Reshaping a nanobody's interface with a beta flower protein

The starting design was a 115-residue nanobody set against a site made mostly of loops on its target, a 4-fold beta flower domain-containing protein from the Patescibacteria group. All structures and binding outcomes here were predicted, and none was measured.

Target: MEEIDVIYNRYGTPMLRLLEDGRLVSFTGKSIGFIKESNLFNYSGEYCGWFENGIMRDQNGHCVGFGENASDFPAPFFPFKQFKPFPGFVEFEPFRPFTGFIPFKPLKTFSWSEKDPISLFFK

Starting nanobody: QVQLQESGGGLVQPGGSLRLSCAASGSISSLLSMGWYRQPPGKQREWVATIFDDGTTVYADSVKGRFAISRDNAKNTVYLQMNDLKPEDTAVYYCNAISKRGSSWGQGTQVTVSS

Computed backbone of the complex, before any changes:
Amino acid sequence: MEEIDVIYNRYGTPMLRLLEDGRLVSFTGKSIGFIKESNLFNYSGEYCGWFENGIMRDQNGHCVGFGENASDFPAPFFPFKQFKPFPGFVEFEPFRPFTGFIPFKPLKTFSWSEKDPISLFFK
Amino acid sequence: QVQLQESGGGLVQPGGSLRLSCAASGSISSLLSMGWYRQPPGKQREWVATIFDDGTTVYADSVKGRFAISRDNAKNTVYLQMNDLKPEDTAVYYCNAISKRGSSWGQGTQVTVSS
Repeated sequence: MEEIDVIYNRYGTPMLRLLEDGRLVSFTGKSIGFIKESNLFNYSGEYCGWFENGIMRDQNGHCVGFGENASDFPAPFFPFKQFKPFPGFVEFEPFRPFTGFIPFKPLKTFSWSEKDPISLFFK
Repeated sequence: QVQLQESGGGLVQPGGSLRLSCAASGSISSLLSMGWYRQPPGKQREWVATIFDDGTTVYADSVKGRFAISRDNAKNTVYLQMNDLKPEDTAVYYCNAISKRGSSWGQGTQVTVSS
């Protein structure tokens, strides 16, 4: 399973790996959430936000994290990316639930969310 | 289905400690994770900490370094050790379990931090 992006928090810490199957996994290999089209869901099937042009956003349009080649706008200032740890063994994926309601997307902001790329999925 | 029972809540002074327990019963072999949420007075429920089936733990920033989640597999019980408690930690604390079929919730236990 190939890594296609890495999501960094507001401090430049690598938090999640985006895999080619749409899974968002921690660097220890735990399945935290998944992307369906541009929309982000947890394993309870709840909508958590979206990922567009390399930026992960919460339901208020605030930036939660940024990818390797983030280009979305508006956006806050991005820090230097810290070193990625060596990734752990990726677990077999839990069953993906039916996904819930997707609300209208809010306006994007220049602000950082209070959520980080992992905590976004724990509603 | 998974049934959850919390205990260990109470009144404590700022700087004090409490340990919450959550005993799980029922279809527990399919659990993916267990965790704690809290609902402060007049606020929305917020995530506190999660322990996964392999023992990996994750914490909300507001509790890192003060709270520790752990599990006793023999007792099917998850604990939340809460140290250096502050008035803002006052809330009803809910145990949560995620399985392949969805989530289960306990009834909650009140924690009050007051001088």

Numbering is sequential along each chain and follows no antibody scheme. The binder's Trp47, Thr50, Phe52 and Val58 gathered around target Phe122, while its CDR2 residues Phe52, Asp53 and Asp54 met target Lys30. In CDR1, binder Leu32 rested on target Pro94.

1. The first design had leucine in place of Ile98 and arginine in place of Lys100, both in CDR3. Ile98 had only grazed target Ser44, and Lys100 had no stable partner. Adding these changes was predicted to tighten binding, and both were kept. Leu98 now sat against target Ser44, Arg100 lay on target Phe95, and binder Asp54 gained a salt bridge to target Lys30. Arginine's flat end suits aromatic rings, though neither change could be credited alone.

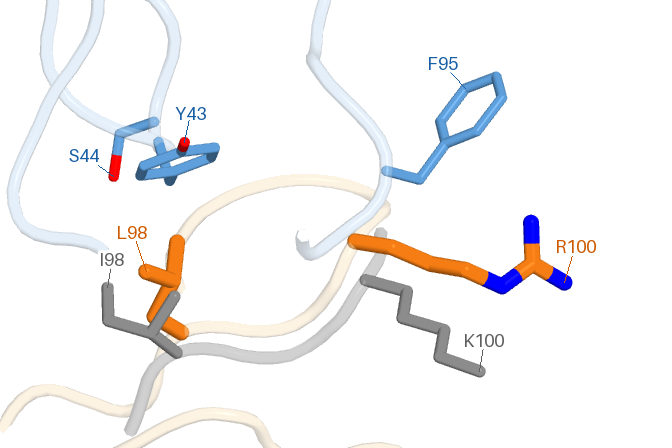
Leucine in place of Ile98 and arginine in place of Lys100, with old side chains gray, new ones orange, and target Tyr43, Ser44 and Phe95 blue. Each close-up shows one of several predicted models, with close polar atoms joined by dashes; some don't hold up in repeat predictions, and the text doesn't count them.

2. Proline went in place of Leu32, which had rested on target Pro94. With this change, the nanobody was expected to bind more loosely than the best design so far. Pro32 made no lasting contact, and binder Val58 left target Phe122. Proline probably lacked the reach to cover the target here.

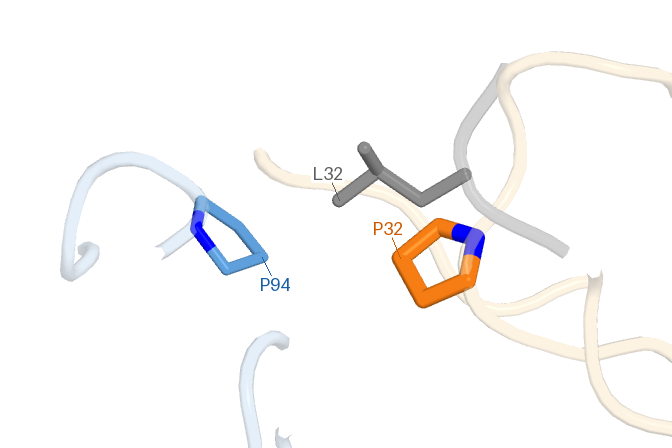
Proline in place of Leu32, beside target Pro94.

3. Proline went in place of Leu98, which had sat against target Ser44. Predicted affinity stood about level with that of the best design so far, and leucine stayed. Pro98 only brushed that serine, suggesting that close packing against it mattered little.

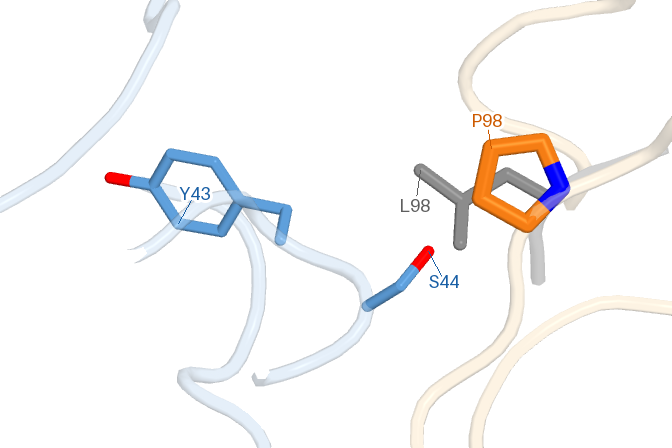
Proline in place of Leu98, near target Tyr43 and Ser44.

4. This design had isoleucine in place of Thr50, which had touched target Phe122, and serine in place of Asp54, which had paired with target Lys30. There was reason to expect far weaker binding than for the best design so far. No reliable pose emerged, so contacts could not show which CDR2 change was responsible.

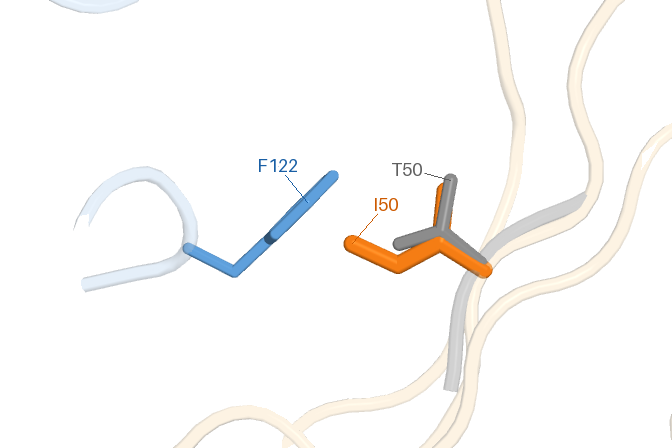
Isoleucine in place of Thr50, overlaid on the earlier pose beside target Phe122.

5. Leucine went in place of Phe52, which had lain against target Lys30 and Phe122. Due to this change, the modelled interaction was severely undermined relative to the best design so far. The binder could not be placed with confidence. Since leucine is also hydrophobic, the ring's size and flatness probably mattered.

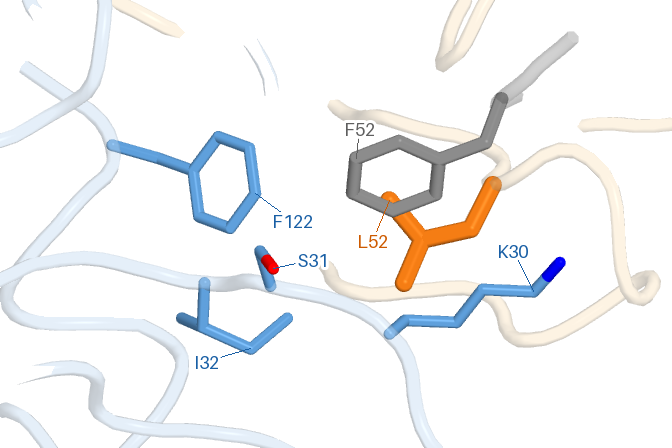
Leucine in place of Phe52, among target Lys30, Ser31, Ile32 and Phe122.

6. This design had phenylalanine in place of Leu32 and serine in place of Asp53. Leu32 had touched target Pro94, while Asp53 had formed a salt bridge with target Lys30 close to the like-charged target Glu91. Adding the pair was predicted to make binding far tighter, and it became the best design so far. In a shifted pose, Phe32 spanned target Glu91, Phe92, Glu93 and Pro94, and Ser53 hydrogen-bonded to target Lys30. Binder Asp54 traded its salt bridge for a hydrogen bond to target Thr28, binder Val58 left target Phe122, and binder Asp61 moved away from target Asp116. Broader packing and reduced repulsion may both have helped.

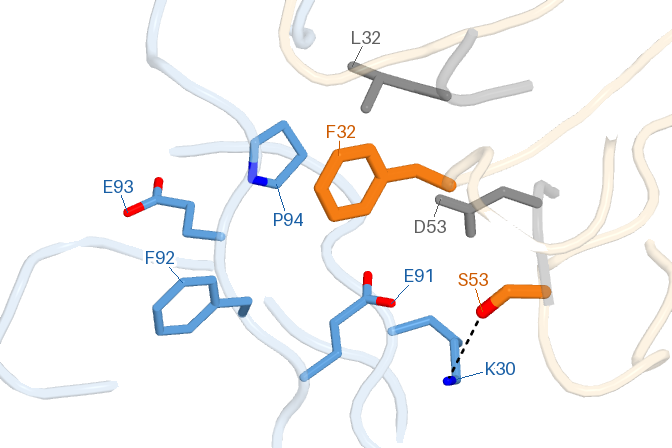
Phenylalanine in place of Leu32 and serine in place of Asp53, with target Lys30 and Glu91 through Pro94.

7. Aspartate went in place of Phe32, which had covered target Glu91 through Pro94, and asparagine in place of Thr56, a CDR2 residue without a steady partner. So changed, the nanobody was expected to bind far more loosely than the best design so far. Its placement was uncertain. Loss of the ring was a plausible cause, although this design did not separate the changes.

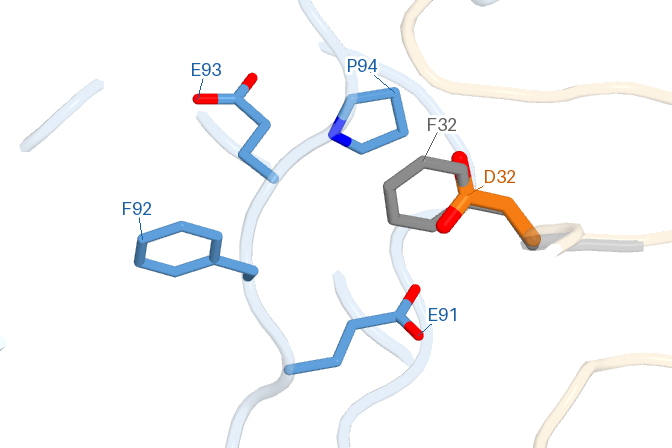
Aspartate in place of Phe32, overlaid on the earlier pose beside target Glu91 through Pro94.

8. Tyrosine went in place of Ser33, a CDR1 residue that had made no consistent contact. Predicted affinity stood above that of the best design so far, and the change was kept. Tyr33 joined the group around target Phe122, its ring apparently reaching a surface too distant for serine.

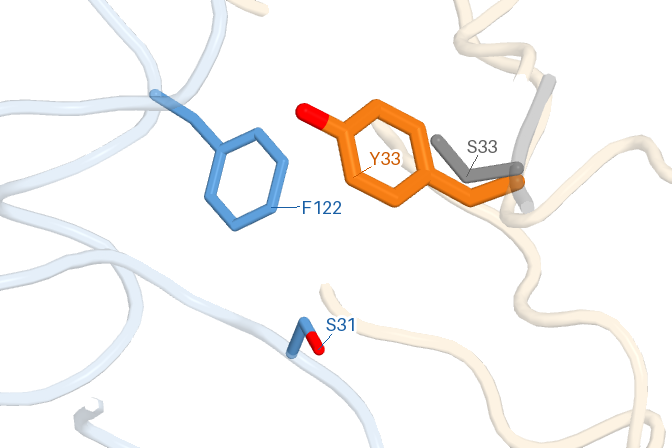
Tyrosine in place of Ser33, near target Ser31 and Phe122.

9. This design had threonine in place of Phe52 and glutamine in place of Ser53. The ring had touched target Lys30, Ile32 and Phe122, and the serine had hydrogen-bonded to that lysine. There was reason to expect much weaker binding than for the best design so far. No dependable pose was found. Removing the ring probably hurt, though glutamine may have contributed.

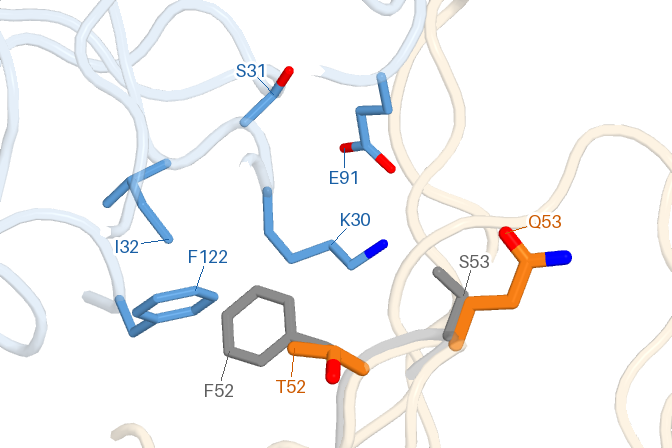
Threonine in place of Phe52 and glutamine in place of Ser53, overlaid on the earlier pose near target Lys30, Ile32, Glu91 and Phe122.

10. Aspartate went in place of Phe32, this time alone, opposite target Glu91 through Pro94. Due to this change, the computed interaction fell far below that of the best design so far. Asp32 touched only target Pro94, and binder Asp54 lost its hydrogen bond to target Thr28. A short acid covered less surface and was probably unwelcome near two glutamates.

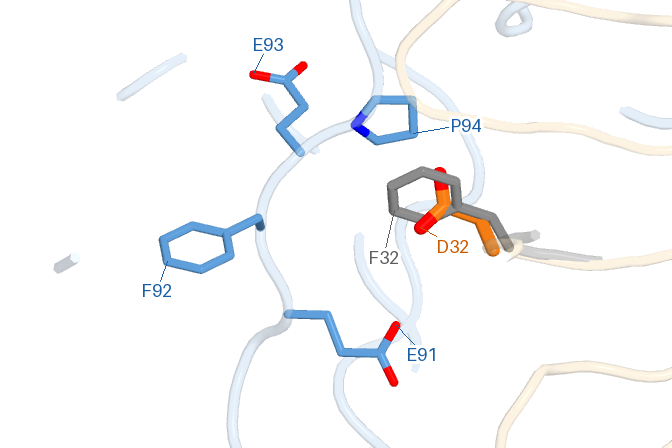
Aspartate in place of Phe32, with target Glu91, Phe92, Glu93 and Pro94.

11. Asparagine went in place of Asp54, which had hydrogen-bonded to target Thr28 and leaned on target Lys30. Adding it to the best design so far was predicted to make little difference, and aspartate stayed. Asn54 preserved both contacts, suggesting that shape and hydrogen bonding mattered more than charge.

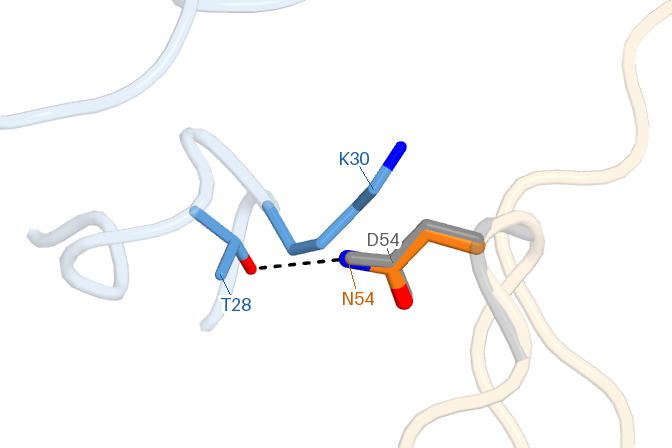
Asparagine in place of Asp54, beside target Thr28 and Lys30.

12. Isoleucine went in place of Phe52, which had touched target Lys30, Ile32 and Phe122, and tyrosine in place of Ser53, that lysine's hydrogen-bond partner. With these changes, the nanobody was expected to bind more loosely than the best design so far. Ile52 kept the ring's partners, but Tyr53 merely grazed the lysine. Binder Phe32 exchanged target Phe92 and Glu93 for target Lys30 and Ser31, and binder Asp54 shifted its packing from target Lys30 to Thr28. The lost hydrogen bond and rearranged packing may both have been costly.

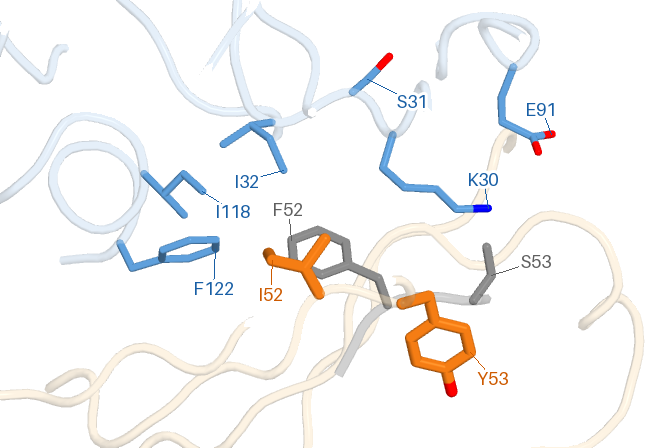
Isoleucine in place of Phe52 and tyrosine in place of Ser53, near target Lys30, Ile32, Glu91 and Phe122.

13. Isoleucine in place of Phe52 was then tried alone, at the contact with target Lys30, Ile32 and Phe122. Predicted affinity stood below that of the best design so far. Ile52 retained only the lysine. Binder Asp54 settled against target Thr28, and binder Ser103 lost its hydrogen bond to target Ser44. A branched side chain seemed an incomplete substitute for the ring.

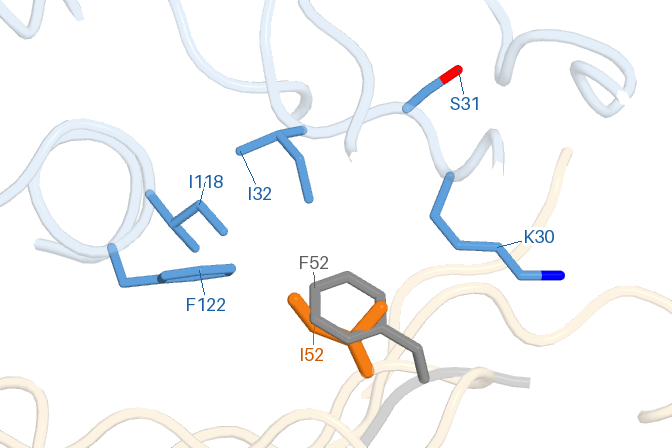
Isoleucine in place of Phe52, among target Lys30, Ile32, Ile118 and Phe122.

14. Tryptophan went in place of Thr50, which had sat against target Phe122. There was reason to expect weaker binding than for the best design so far. The binder adopted a different pose, with Trp50 on target Thr13 and Met15. The original site probably had no room for so large a ring.

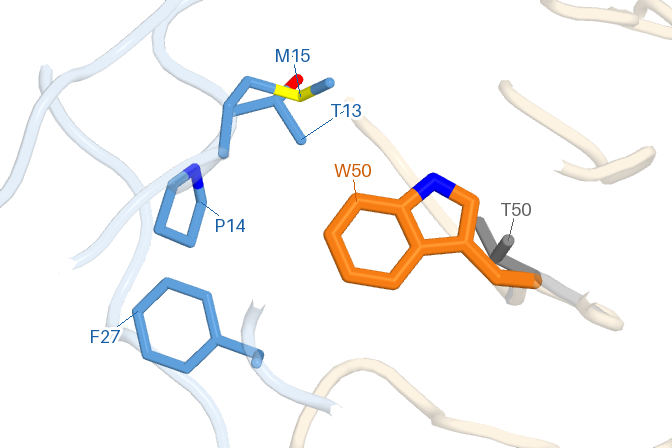
Tryptophan in place of Thr50, near target Thr13, Pro14, Met15 and Phe27, with the old binder overlaid on the new pose.

15. Threonine went in place of Asp54, the partner of target Thr28 and Lys30. Due to this change, the modelled interaction was greatly weakened relative to the best design so far. No trustworthy pose emerged to explain why. Unlike asparagine, threonine branches beside the backbone and may have disturbed the loop or misplaced the hydrogen-bonding group.

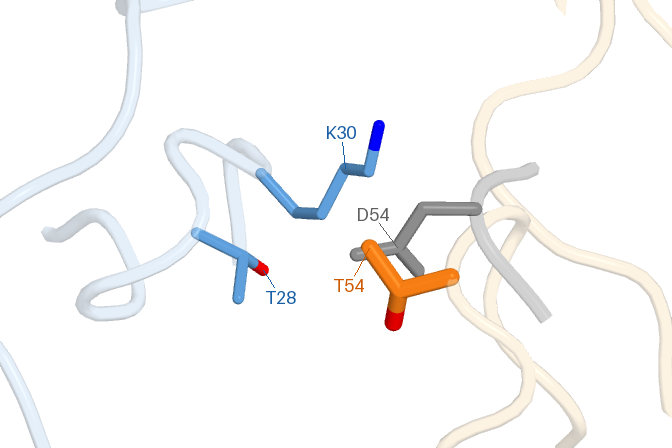
Threonine in place of Asp54, beside target Thr28 and Lys30.

16. Threonine went in place of Ser103, a CDR3 residue hydrogen-bonded to target Ser44. Adding it to the best design so far was predicted to tighten binding, and it was kept. Thr103 made the same bond, so the contacts did not explain the gain.

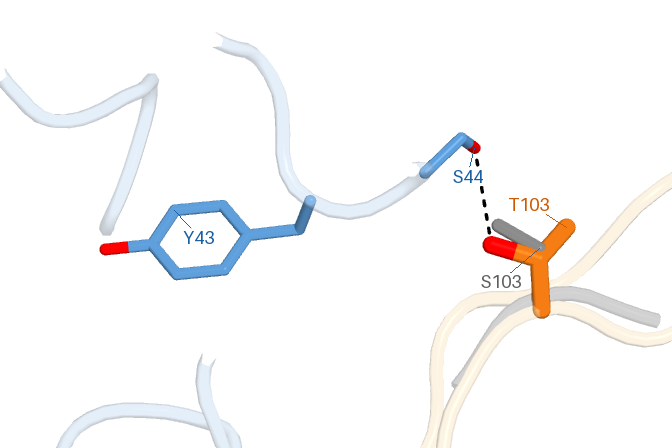
Threonine in place of Ser103, near target Tyr43 and Ser44.

17. Aspartate went in place of Phe52, which had touched target Lys30, Ile32 and Phe122, and asparagine in place of Ser53, which had hydrogen-bonded to that lysine. This nanobody was expected to bind far more loosely than the best design so far. In a different pose, Asp52 hydrogen-bonded to target Thr28 and formed a salt bridge with target Lys30, while Asn53 found no stable partner. The new polar contacts apparently could not repay the lost packing.

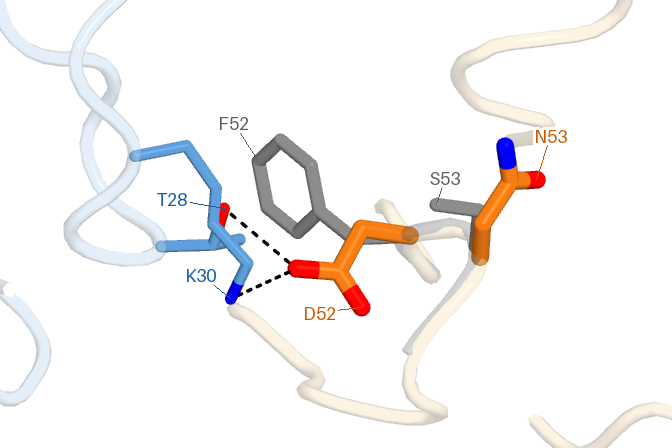
Aspartate in place of Phe52 and asparagine in place of Ser53, near target Thr28 and Lys30, with the old binder overlaid on the new pose.

Design 16 was the best overall, carrying Phe32, Tyr33, Ser53, Leu98, Arg100 and Thr103. It had a confidently modelled interface and was predicted to bind far better than the start.

Final nanobody: QVQLQESGGGLVQPGGSLRLSCAASGSISSLFYMGWYRQPPGKQREWVATIFSDGTTVYADSVKGRFAISRDNAKNTVYLQMNDLKPEDTAVYYCNALSRRGTSWGQGTQVTVSS

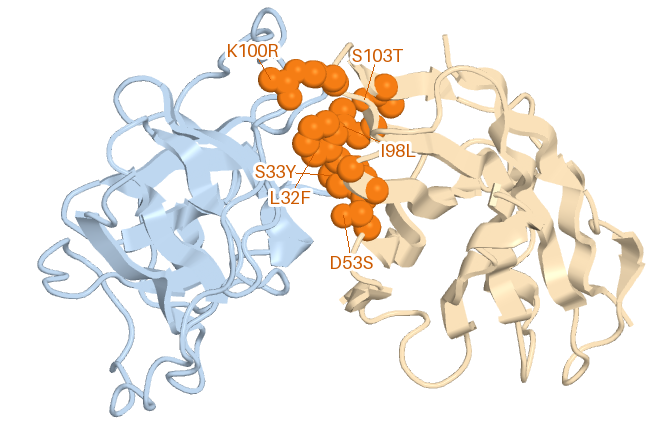
The whole final complex, with the target pale blue, the binder pale orange, and side chains that differ from the start as orange spheres.

Against this target, the predictions favored aromatic rings at three binder positions: Phe32 along target Glu91 through Pro94, Phe52 against target Lys30, Ile32 and Phe122, and Tyr33 on target Phe122, which binder Trp47 and Thr50 also touched. They favored small polar side chains alongside, with Ser53 for target Lys30, aspartate or asparagine at 54 for target Thr28, and Thr103 for target Ser44. Binder Arg100 on target Phe95 belonged to a favorable pair of changes, while position 98 accepted leucine or proline. The predictions disfavored losing the ring at binder position 52, aspartate or proline at 32, tryptophan at 50, and threonine at 54.